The target is the CRISPR-associated endoribonuclease Cas2 from Cyanophyceae.

Target sequence: MRGVKSTFIFDSQQKSPEAITHTGQKIDVFYVVTYDIVCDRRRKKVSDLLEGYGQRVQYSVFECVLTKAQYKQLCTRMKERVNLDEDSIRFYPISDHTLGQVELWGGKDLTKPPSSTIV

Starting binder, a nanobody numbered sequentially along its chain: QVQLVESGGGLVQAEGSLRLSCLVSGDVSNYFFMGWYRQAPGKQREFVARIFRKGGINYADSVRGRFTISKDNSKKTLYLQMGSLQPEDTAVYYCRLVSRGFYWGQGTQVTVSS

Computed backbone of the complex, before any changes:
């Protein structure tokens, strides 16, 4: 871990807006998680698992936002659900720089999400 | 540019309720998610709730069932309805929007007294 914040009084002395990203370390990381799973039952278990961490954006593609601990937890739980002799899973961490360059074509935007009907 | 302004914080007794608001200004036509995070004194900022562009919602385990995230697109406002508040919910609450850029609000203080 580079830039460990505990080495400086930086976060405690600089309770300015910049303290949001303590030593420059990300609170969480954006991941694209993709899978190719042949068994229908395993595929459903994997998609149900991923619903707890992110948003399905295509049939076998989820966008997840994970802390380091959540990533480890997800990996452990994923191993319990897949057969690595037959299935493939890919976890792509997306840096801030790269995320800013992502193009989103098609699909719905937030202007119609069901959340406006929940509360 | 995008700006986020939180409001609705305050002092409340345990088991009470508060509703936080986050007014979003600027161009937000495309984004990945919005959410609420919090930071208690001496602690790291932690995730509370998020809502994805396509409507998916996640909650931290510590708030599931007590907090509800929502938004009103016509008002460009993200909400956090907080119920059954406990002293350990005391923190500065921050609104976050992730799009082509990463945006945080200034924070609003929530204090829950026992």
């Amino acid at each position: 871990m580079r830039g460990v914040k505990s080495t400086f009084i930086f976060d405690s002395q600089q309770k300015s807006p910049e303290a949001i990203t303590h030593t420059g370390q990300k609170i969480d990381v954006f991941y694209v998680v993709t899978y190719d799973i042949v068994c229908d039952r395993r595929r459903k278990k994997v998609s149900d698992l991923l619903e707890g961490y992110g948003q399905r954006v295509q049939y076998s593609v989820f966008e997840c936002v994970l802390t380091k601990a959540q990533y480890k937890q997800l990996c452990t739980r994923m191993k319990e659900r897949v057969n690595l002799d037959e299935d493939s899973i890919r976890f792509y961490p997306i840096s801030d720089h790269t995320l800013g360059q992502v193009e989103l074509w098609g699909g719905k935007d937030l202007t119609k999400p069901p959340s406006s009907t929940i509360v | 540019q995008v700006q986020l302004v939180e409001s609705g914080g305050g002092l409340v007794q345990a088991e009470g309720s508060l509703r936080l608001s986050c007014l979003v200004s600027g161009d937000v036509s495309n984004y990945f998610f919005m959410g609420w995070y919090r930071q208690a004194p001496g602690k790291q900022r932690e995730f509370v709730a998020r809502i994805f562009r396509k409507g998916g919602i996640n909650y931290a385990d510590s708030v599931r069932g007590r907090f509800t995230i929502s938004k009103d697109n016509s008002k460009k406002t993200l909400y956090l309805q907080m119920g059954s508040l406990q002293p350990e919910d005391t923190a500065v609450y921050y609104c976050r929007l992730v799009s082509r850029g990463f945006y945080w609000g200034q924070g609003t203080q929530v204090t829950v007294s026992s």

Every structure here, and every gain, loss or unchanged outcome, is computed rather than measured.

Problem: With binder arginine 50 changed to lysine and phenylalanine 52 to serine, both in CDR2, is the target predicted to be held more firmly?

Solution: No, far less firmly. In the starting design, Arg50 forms a salt bridge with target Asp28 and touches Val65, while Phe52 rests on target Gly54, Gln55 and Val65. The mutant has no reliable pose. Lysine keeps the charge, but serine cannot cover the same surface, which may matter more.

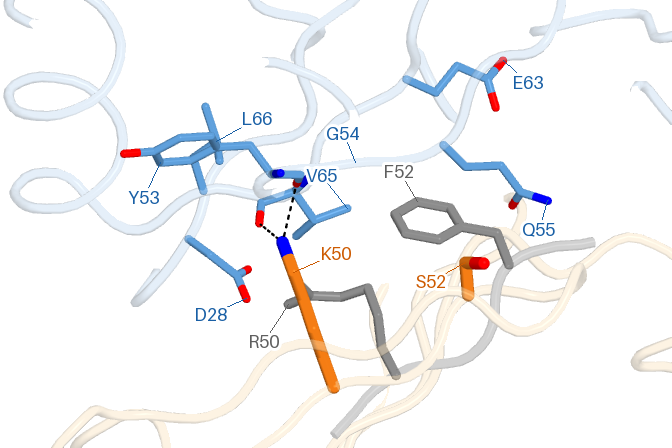
Arginine 50 to lysine and phenylalanine 52 to serine near target Asp28, Gln55 and Val65, with old side chains gray, new ones orange and target residues blue. The close-ups each come from a single predicted structure, whose polar contacts are dashed; some don't hold up in repeat predictions, and the text doesn't count them.

Problem: Comment on whether tyrosine 31 to phenylalanine in CDR1, with glycine 56 to asparagine and asparagine 58 to glutamine in CDR2, favours predicted binding.

Solution: It favours binding, and this becomes the best design so far. In a shifted pose, Asn56 keeps glycine's backbone hydrogen bond to target Gln55 and adds bonds to the target backbone at Glu51 and Gly54. The longer Gln58 reaches the backbone of target Tyr53, while Phe31 makes no lasting contact. Amides suit exposed backbone, a plausible source of the joint gain.

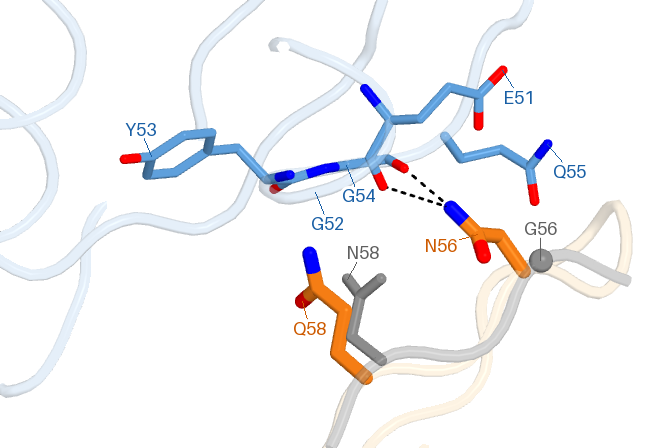
Glycine 56 to asparagine and asparagine 58 to glutamine beside target Glu51 through Gln55.

Problem: What are lysine 54 to tyrosine in CDR2 and arginine 100 to lysine in CDR3 likely to do to predicted binding?

Solution: Likely enhance it, and both are carried forward. The pose shifts, and Tyr54 trades lysine's hydrogen bond to the backbone of target Val57 for packing against that residue, still touching Gln55. Lys100 keeps the salt bridge to target Glu103 but loses a bond to the Val102 backbone. The ring's broad face may be what helps.

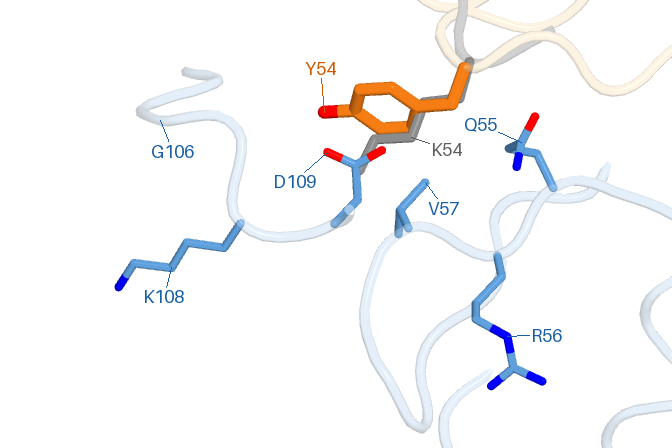
Lysine 54 to tyrosine near target Gln55, Arg56 and Val57.

Problem: With phenylalanine 52 to asparagine and phenylalanine 102 to leucine, is the binder expected to hold on more firmly?

Solution: No, much less firmly than the best design so far. Phe52 covers target Gly54, Gln55 and Val65, and Phe102 in CDR3 lies against target Asp96, Leu99 and Gly100. With both rings gone, no dependable pose emerges, perhaps because two separate patches lose their cover at once.

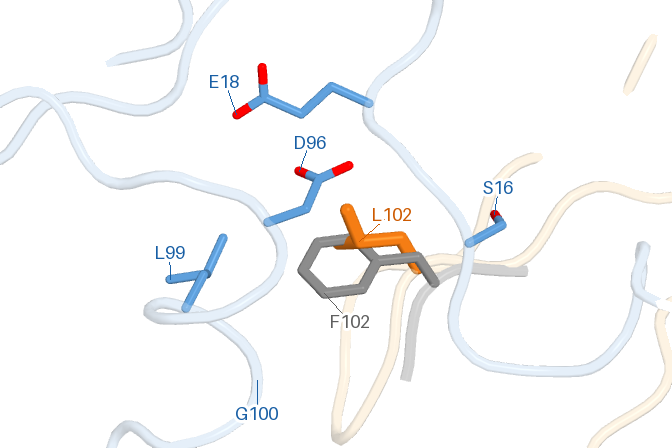
Phenylalanine 102 to leucine, overlaid on the earlier pose, near target Asp96, Leu99 and Gly100.

Problem: Comment on whether arginine 53 to tyrosine with lysine 100 to serine favours or disfavours modelled binding.

Solution: It strongly disfavours binding. Arg53 in CDR2 only grazes target Leu104, while Lys100 pairs with target Glu103. Serine cannot make that salt bridge, and two positive charges disappear, but these few contacts hardly explain why the mutant finds no convincing pose.

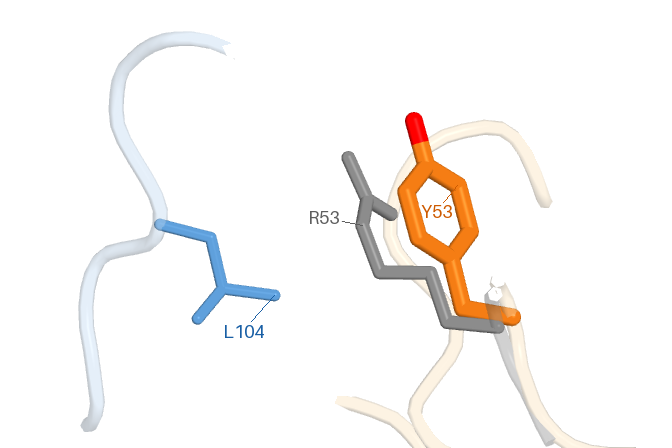
Arginine 53 to tyrosine, overlaid on the earlier pose, near target Leu104.

Problem: What is the likely effect on computed binding of phenylalanine 33 to valine, arginine 50 to leucine and phenylalanine 52 to asparagine?

Solution: A sharp decline. All three original residues touch target Val65; Phe33 in CDR1 also meets target Phe30, and Arg50 pairs with target Asp28. The mutant cannot be placed reliably, possibly because three smaller side chains leave the surface around Val65 uncovered.

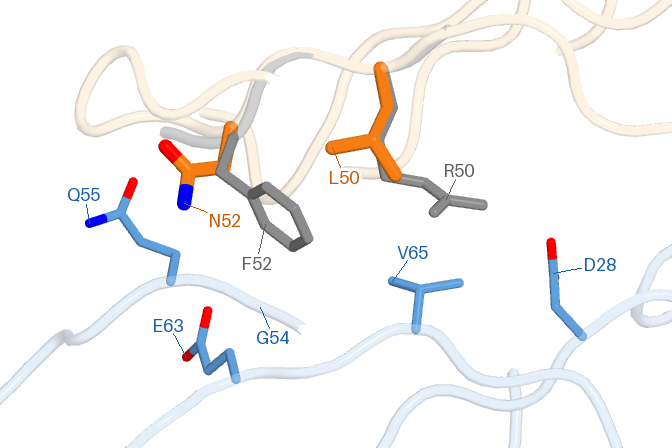
Arginine 50 to leucine and phenylalanine 52 to asparagine, overlaid on the earlier pose, near target Asp28, Gln55 and Val65.

Problem: Would phenylalanine 33 to isoleucine with phenylalanine 102 to valine give a firmer predicted hold?

Solution: No, a far weaker one. Ile33 keeps target Phe30 but loses Val65, and Val102 keeps only target Asp96. As the pose shifts, binder Arg96 swaps target Asp28 for Asp96, and framework Arg45 leaves target Ile27. These branched side chains are hydrophobic but seem to lack the necessary reach.

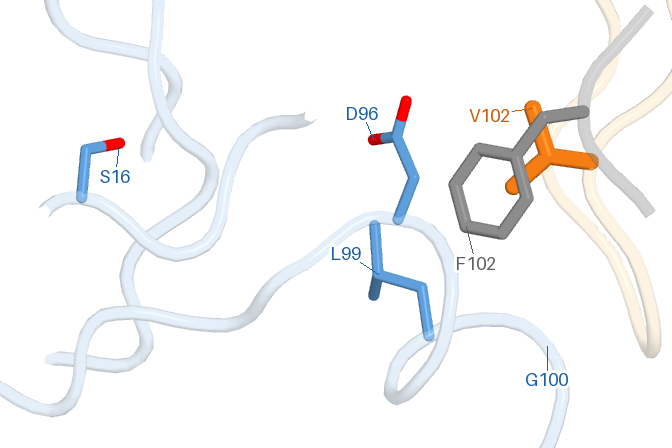
Phenylalanine 102 to valine near target Asp96, Leu99 and Gly100.

Problem: Comment on whether phenylalanine 52 to tyrosine with glycine 55 to lysine favours or disfavours predicted binding.

Solution: It does neither, so these mutations are not kept. Despite a shift in pose, Tyr52 preserves the ring's contacts and adds a hydrogen bond to the backbone of target Val65. Lys55 bonds to target Gln55 through its backbone, just as glycine does. Retaining an aromatic ring at 52 may be why the pair is tolerated.

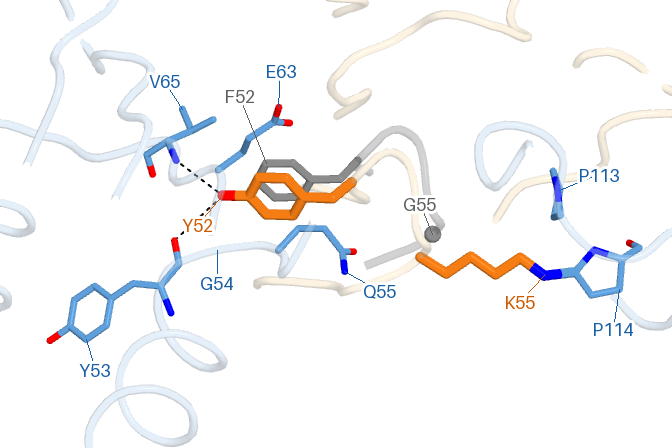
Phenylalanine 52 to tyrosine and glycine 55 to lysine near target Gly54, Gln55 and Val65.

Problem: What are phenylalanine 32 to leucine and phenylalanine 52 to serine likely to do to modelled binding?

Solution: Likely diminish it greatly. Phe32 in CDR1 nestles among target Phe30, Glu63, Leu99, Val102 and Leu104, whereas leucine reaches only Phe30. Ser52 touches and hydrogen bonds to target Gln55 alone. The binder moves, gaining framework contacts but losing the backbone bonds from its residues 55 and 56 to target Gln55. The new contacts apparently cannot replace two well-seated rings.

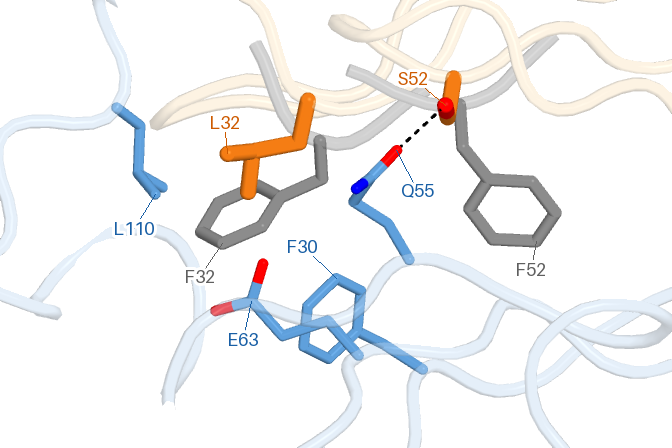
Phenylalanine 32 to leucine and phenylalanine 52 to serine, with the old binder overlaid on the new pose, near target Phe30, Gln55 and Glu63.

Problem: With arginine 53 to lysine and glutamine 58 to lysine, is the binder predicted to grip more firmly?

Solution: No, far less firmly. The pose shifts, Lys53 loses arginine's faint contact with target Leu104, and Lys58 bonds to the backbone of target Gly52 instead of Tyr53. Such modest differences do not account for so large a drop.

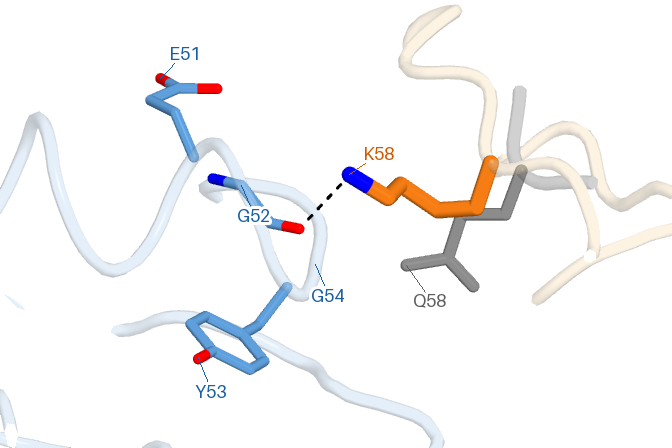
Glutamine 58 to lysine beside target Gly52 and Tyr53.

Problem: Comment on how arginine 53 to proline with glycine 101 to methionine bears on expected binding.

Solution: It disfavours binding heavily. Pro53 merely brushes target Gln55, and position 101 in CDR3 makes no stable contact before or after. In the altered pose, binder Tyr37 gains packing on target Asp28, but Phe102 loses target Gly100. Adding proline and removing glycine both restrict the backbone, so loop shape may be involved.

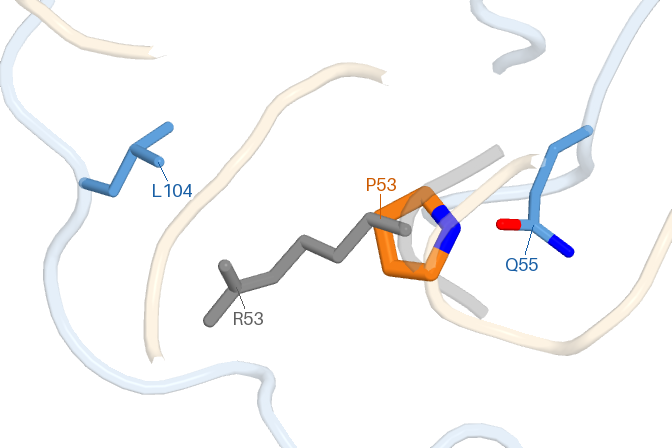
Arginine 53 to proline near target Gln55 and Leu104.

Problem: What are serine 99 to arginine and phenylalanine 102 to tyrosine, both in CDR3, likely to do to predicted binding?

Solution: Likely diminish it a great deal. Arg99, like serine, only skims target Leu99 and Gly100. Tyr102 keeps target Asp96 and Leu99 but loses Gly100, while the shift brings binder Asn30 onto target Leu104. The added hydroxyl or the bulky arginine may fit poorly, though the contacts leave the size of the loss unexplained.

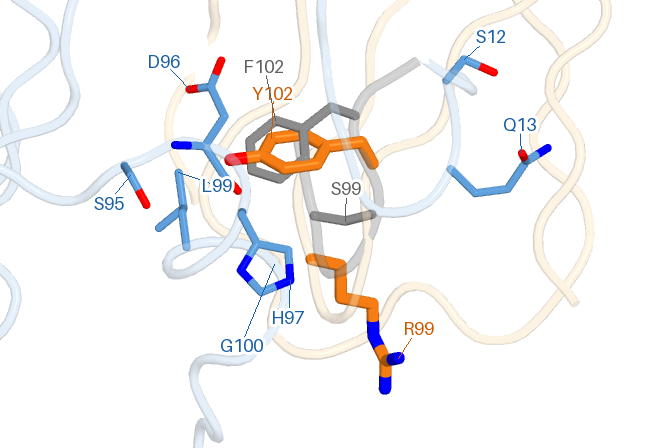
Serine 99 to arginine and phenylalanine 102 to tyrosine near target Asp96, Leu99 and Gly100.

Problem: Would phenylalanine 31 to arginine with arginine 96 to glutamine make the modelled hold firmer?

Solution: No, less firm. Position 31 stays out of steady contact, but neutral Gln96 in CDR3 gives up the salt bridge to target Asp28. The binder shifts, parting its Arg45 from target Ile27 and its Phe102 from target Gly100. The lost charge pair is a plausible cause.

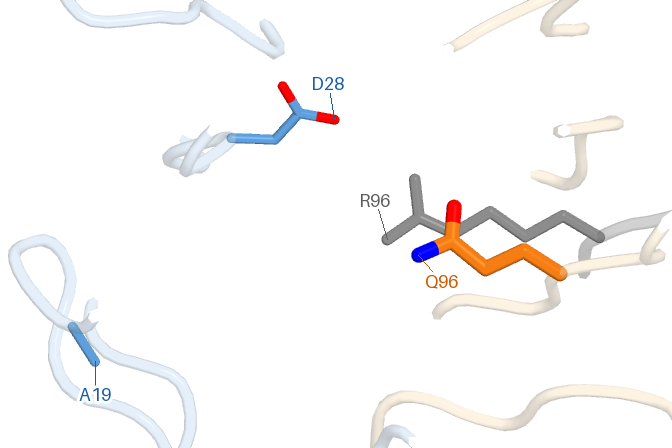
Arginine 96 to glutamine near target Asp28.

Problem: Comment on whether arginine 53 to leucine with glycine 101 to aspartate favours computed binding.

Solution: It strongly disfavours it. Neither new residue holds a contact, yet the pose changes and binder Phe33, Arg45 and Phe102 lose target Phe30, Ile27 and Gly100, respectively. The effect looks indirect, perhaps through loop shape or the more negative charge.

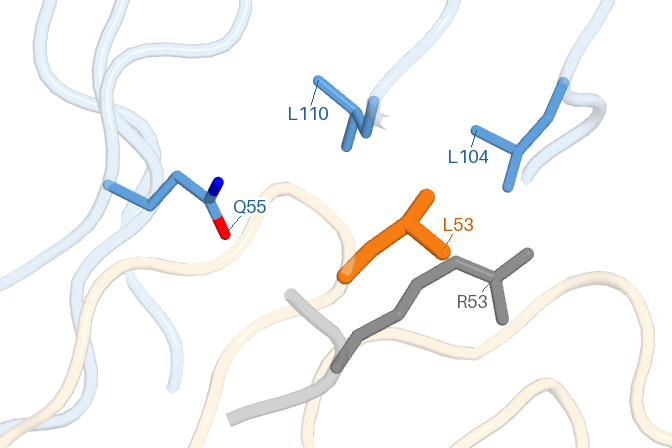
Arginine 53 to leucine near target Gln55, Leu104 and Leu110.

Problem: What is likely to happen to predicted binding with phenylalanine 33 to aspartate, arginine 50 to isoleucine and phenylalanine 102 to tyrosine?

Solution: It falls steeply, and no trustworthy pose remains. Aspartate puts a charge where Phe33 meets the nonpolar target Phe30 and Val65, which is probably costly. Isoleucine cannot make Arg50's polar contact with target Asp28, and the ring beside target Leu99 gains a hydroxyl. Any of these may contribute.

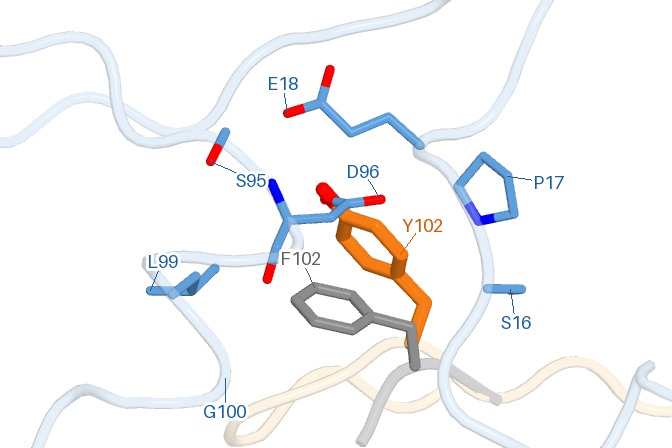
Phenylalanine 102 to tyrosine, overlaid on the earlier pose, near target Asp96, Leu99 and Gly100.

Problem: With valine 28 to isoleucine and phenylalanine 33 to methionine, both in CDR1, is the binder expected to hold on more firmly?

Solution: Yes, more firmly, making this the best design so far. Position 28 has no persistent contact either way, and Met33 keeps target Val65 while releasing Phe30. In the new pose, binder Arg50 exchanges its Asp28 salt bridge and Val65 packing for hydrogen bonds to target Gln70 and the Val65 backbone. Binder Phe52 moves from target Val65 to Cys64. Flexible methionine may let its neighbours settle better, though the mutations are not tested separately.

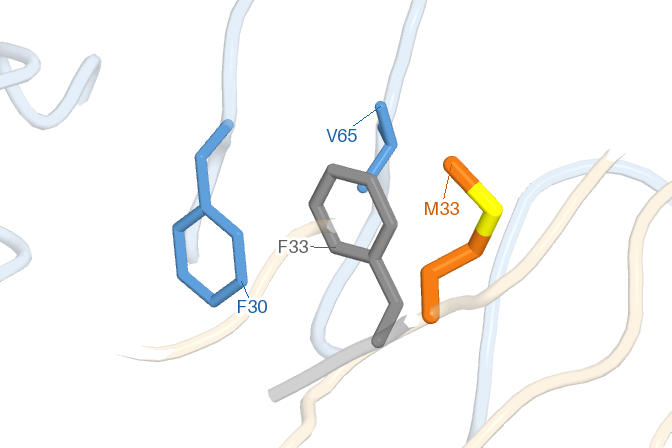
Phenylalanine 33 to methionine near target Phe30 and Val65.

Problem: Comment on whether phenylalanine 52 to isoleucine, glycine 55 to tyrosine and glycine 101 to lysine together favour predicted binding.

Solution: They greatly disfavour it, leaving no credible pose. Phe52 lies on target Gly54, Gln55 and Cys64, Gly55 bonds through its backbone to target Gln55, and Gly101 has no regular partner. Isoleucine may be a poor substitute for the flat ring, and replacing two glycines may strain the loops.

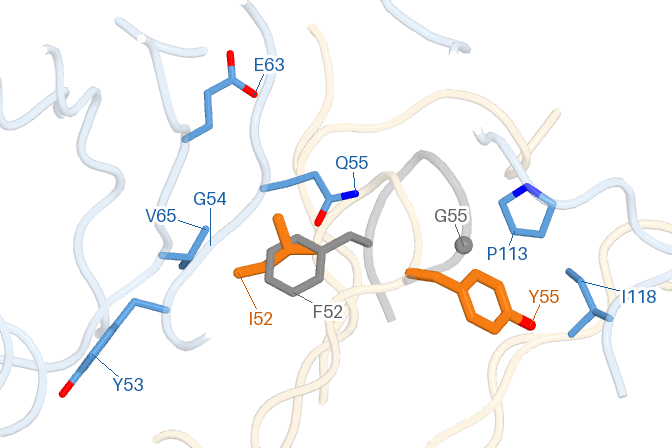
Phenylalanine 52 to isoleucine and glycine 55 to tyrosine near target Gly54, Gln55 and Val65.

Problem: What are arginine 53 to isoleucine, asparagine 56 to tryptophan and phenylalanine 102 to serine likely to do to modelled binding?

Solution: Likely diminish it severely. Arg53 makes only glancing contacts, but Asn56 hydrogen bonds to target Glu51, Gly54 and Gln55, and Phe102 covers target Phe30, Asp96 and Leu99. Tryptophan probably cannot reproduce the amide's bonds, nor serine the ring's packing, and the mutant has no settled pose.

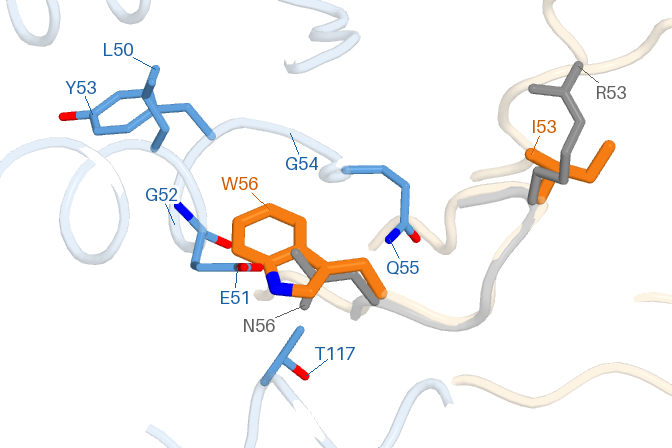
Arginine 53 to isoleucine and asparagine 56 to tryptophan, overlaid on the earlier pose, near target Glu51, Gly54 and Gln55.

The best design overall carries Ile28, Phe31, Met33, Tyr54, Asn56, Gln58 and Lys100. It is predicted to bind far better than the start, with a confidently modelled interface.

Final sequence: QVQLVESGGGLVQAEGSLRLSCLVSGDISNFFMMGWYRQAPGKQREFVARIFRYGNIQYADSVRGRFTISKDNSKKTLYLQMGSLQPEDTAVYYCRLVSKGFYWGQGTQVTVSS

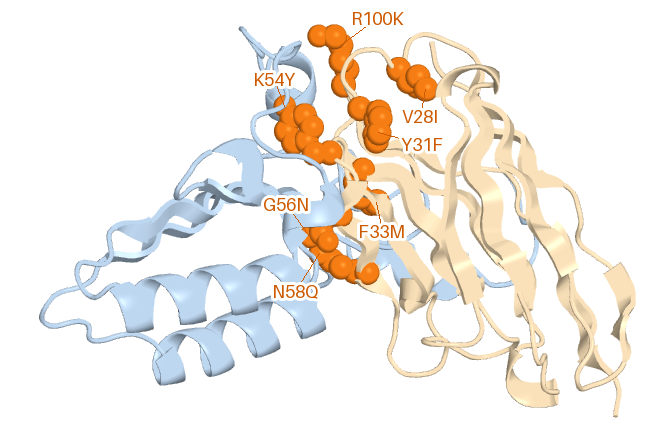
The final complex, with the target pale blue, the binder pale orange and side chains that differ from the start as orange spheres.

Against this target, the predictions favour aromatic rings at three binder positions: Phe32 among target Phe30, Leu99, Val102 and Leu104; phenylalanine or tyrosine at 52 over target Gly54 and Gln55; and Phe102 against target Asp96 and Leu99. They also favour flexible, nonpolar Met33 on target Val65 and Tyr54 on target Val57. The preferred polar partners are the amides Asn56 and Gln58 along the target backbone from Glu51 to Gly54, Arg50 reaching target Gln70, and Arg96 paired with target Asp28.

The predictions argue against shrinking the three rings, putting a short branched or charged residue at binder position 33, or replacing Arg50 or Arg96. Every design that replaces binder Arg53 or Gly101 also fares much worse, although these residues make little or no contact. Because mutations always come in groups, each single-position preference remains an inference.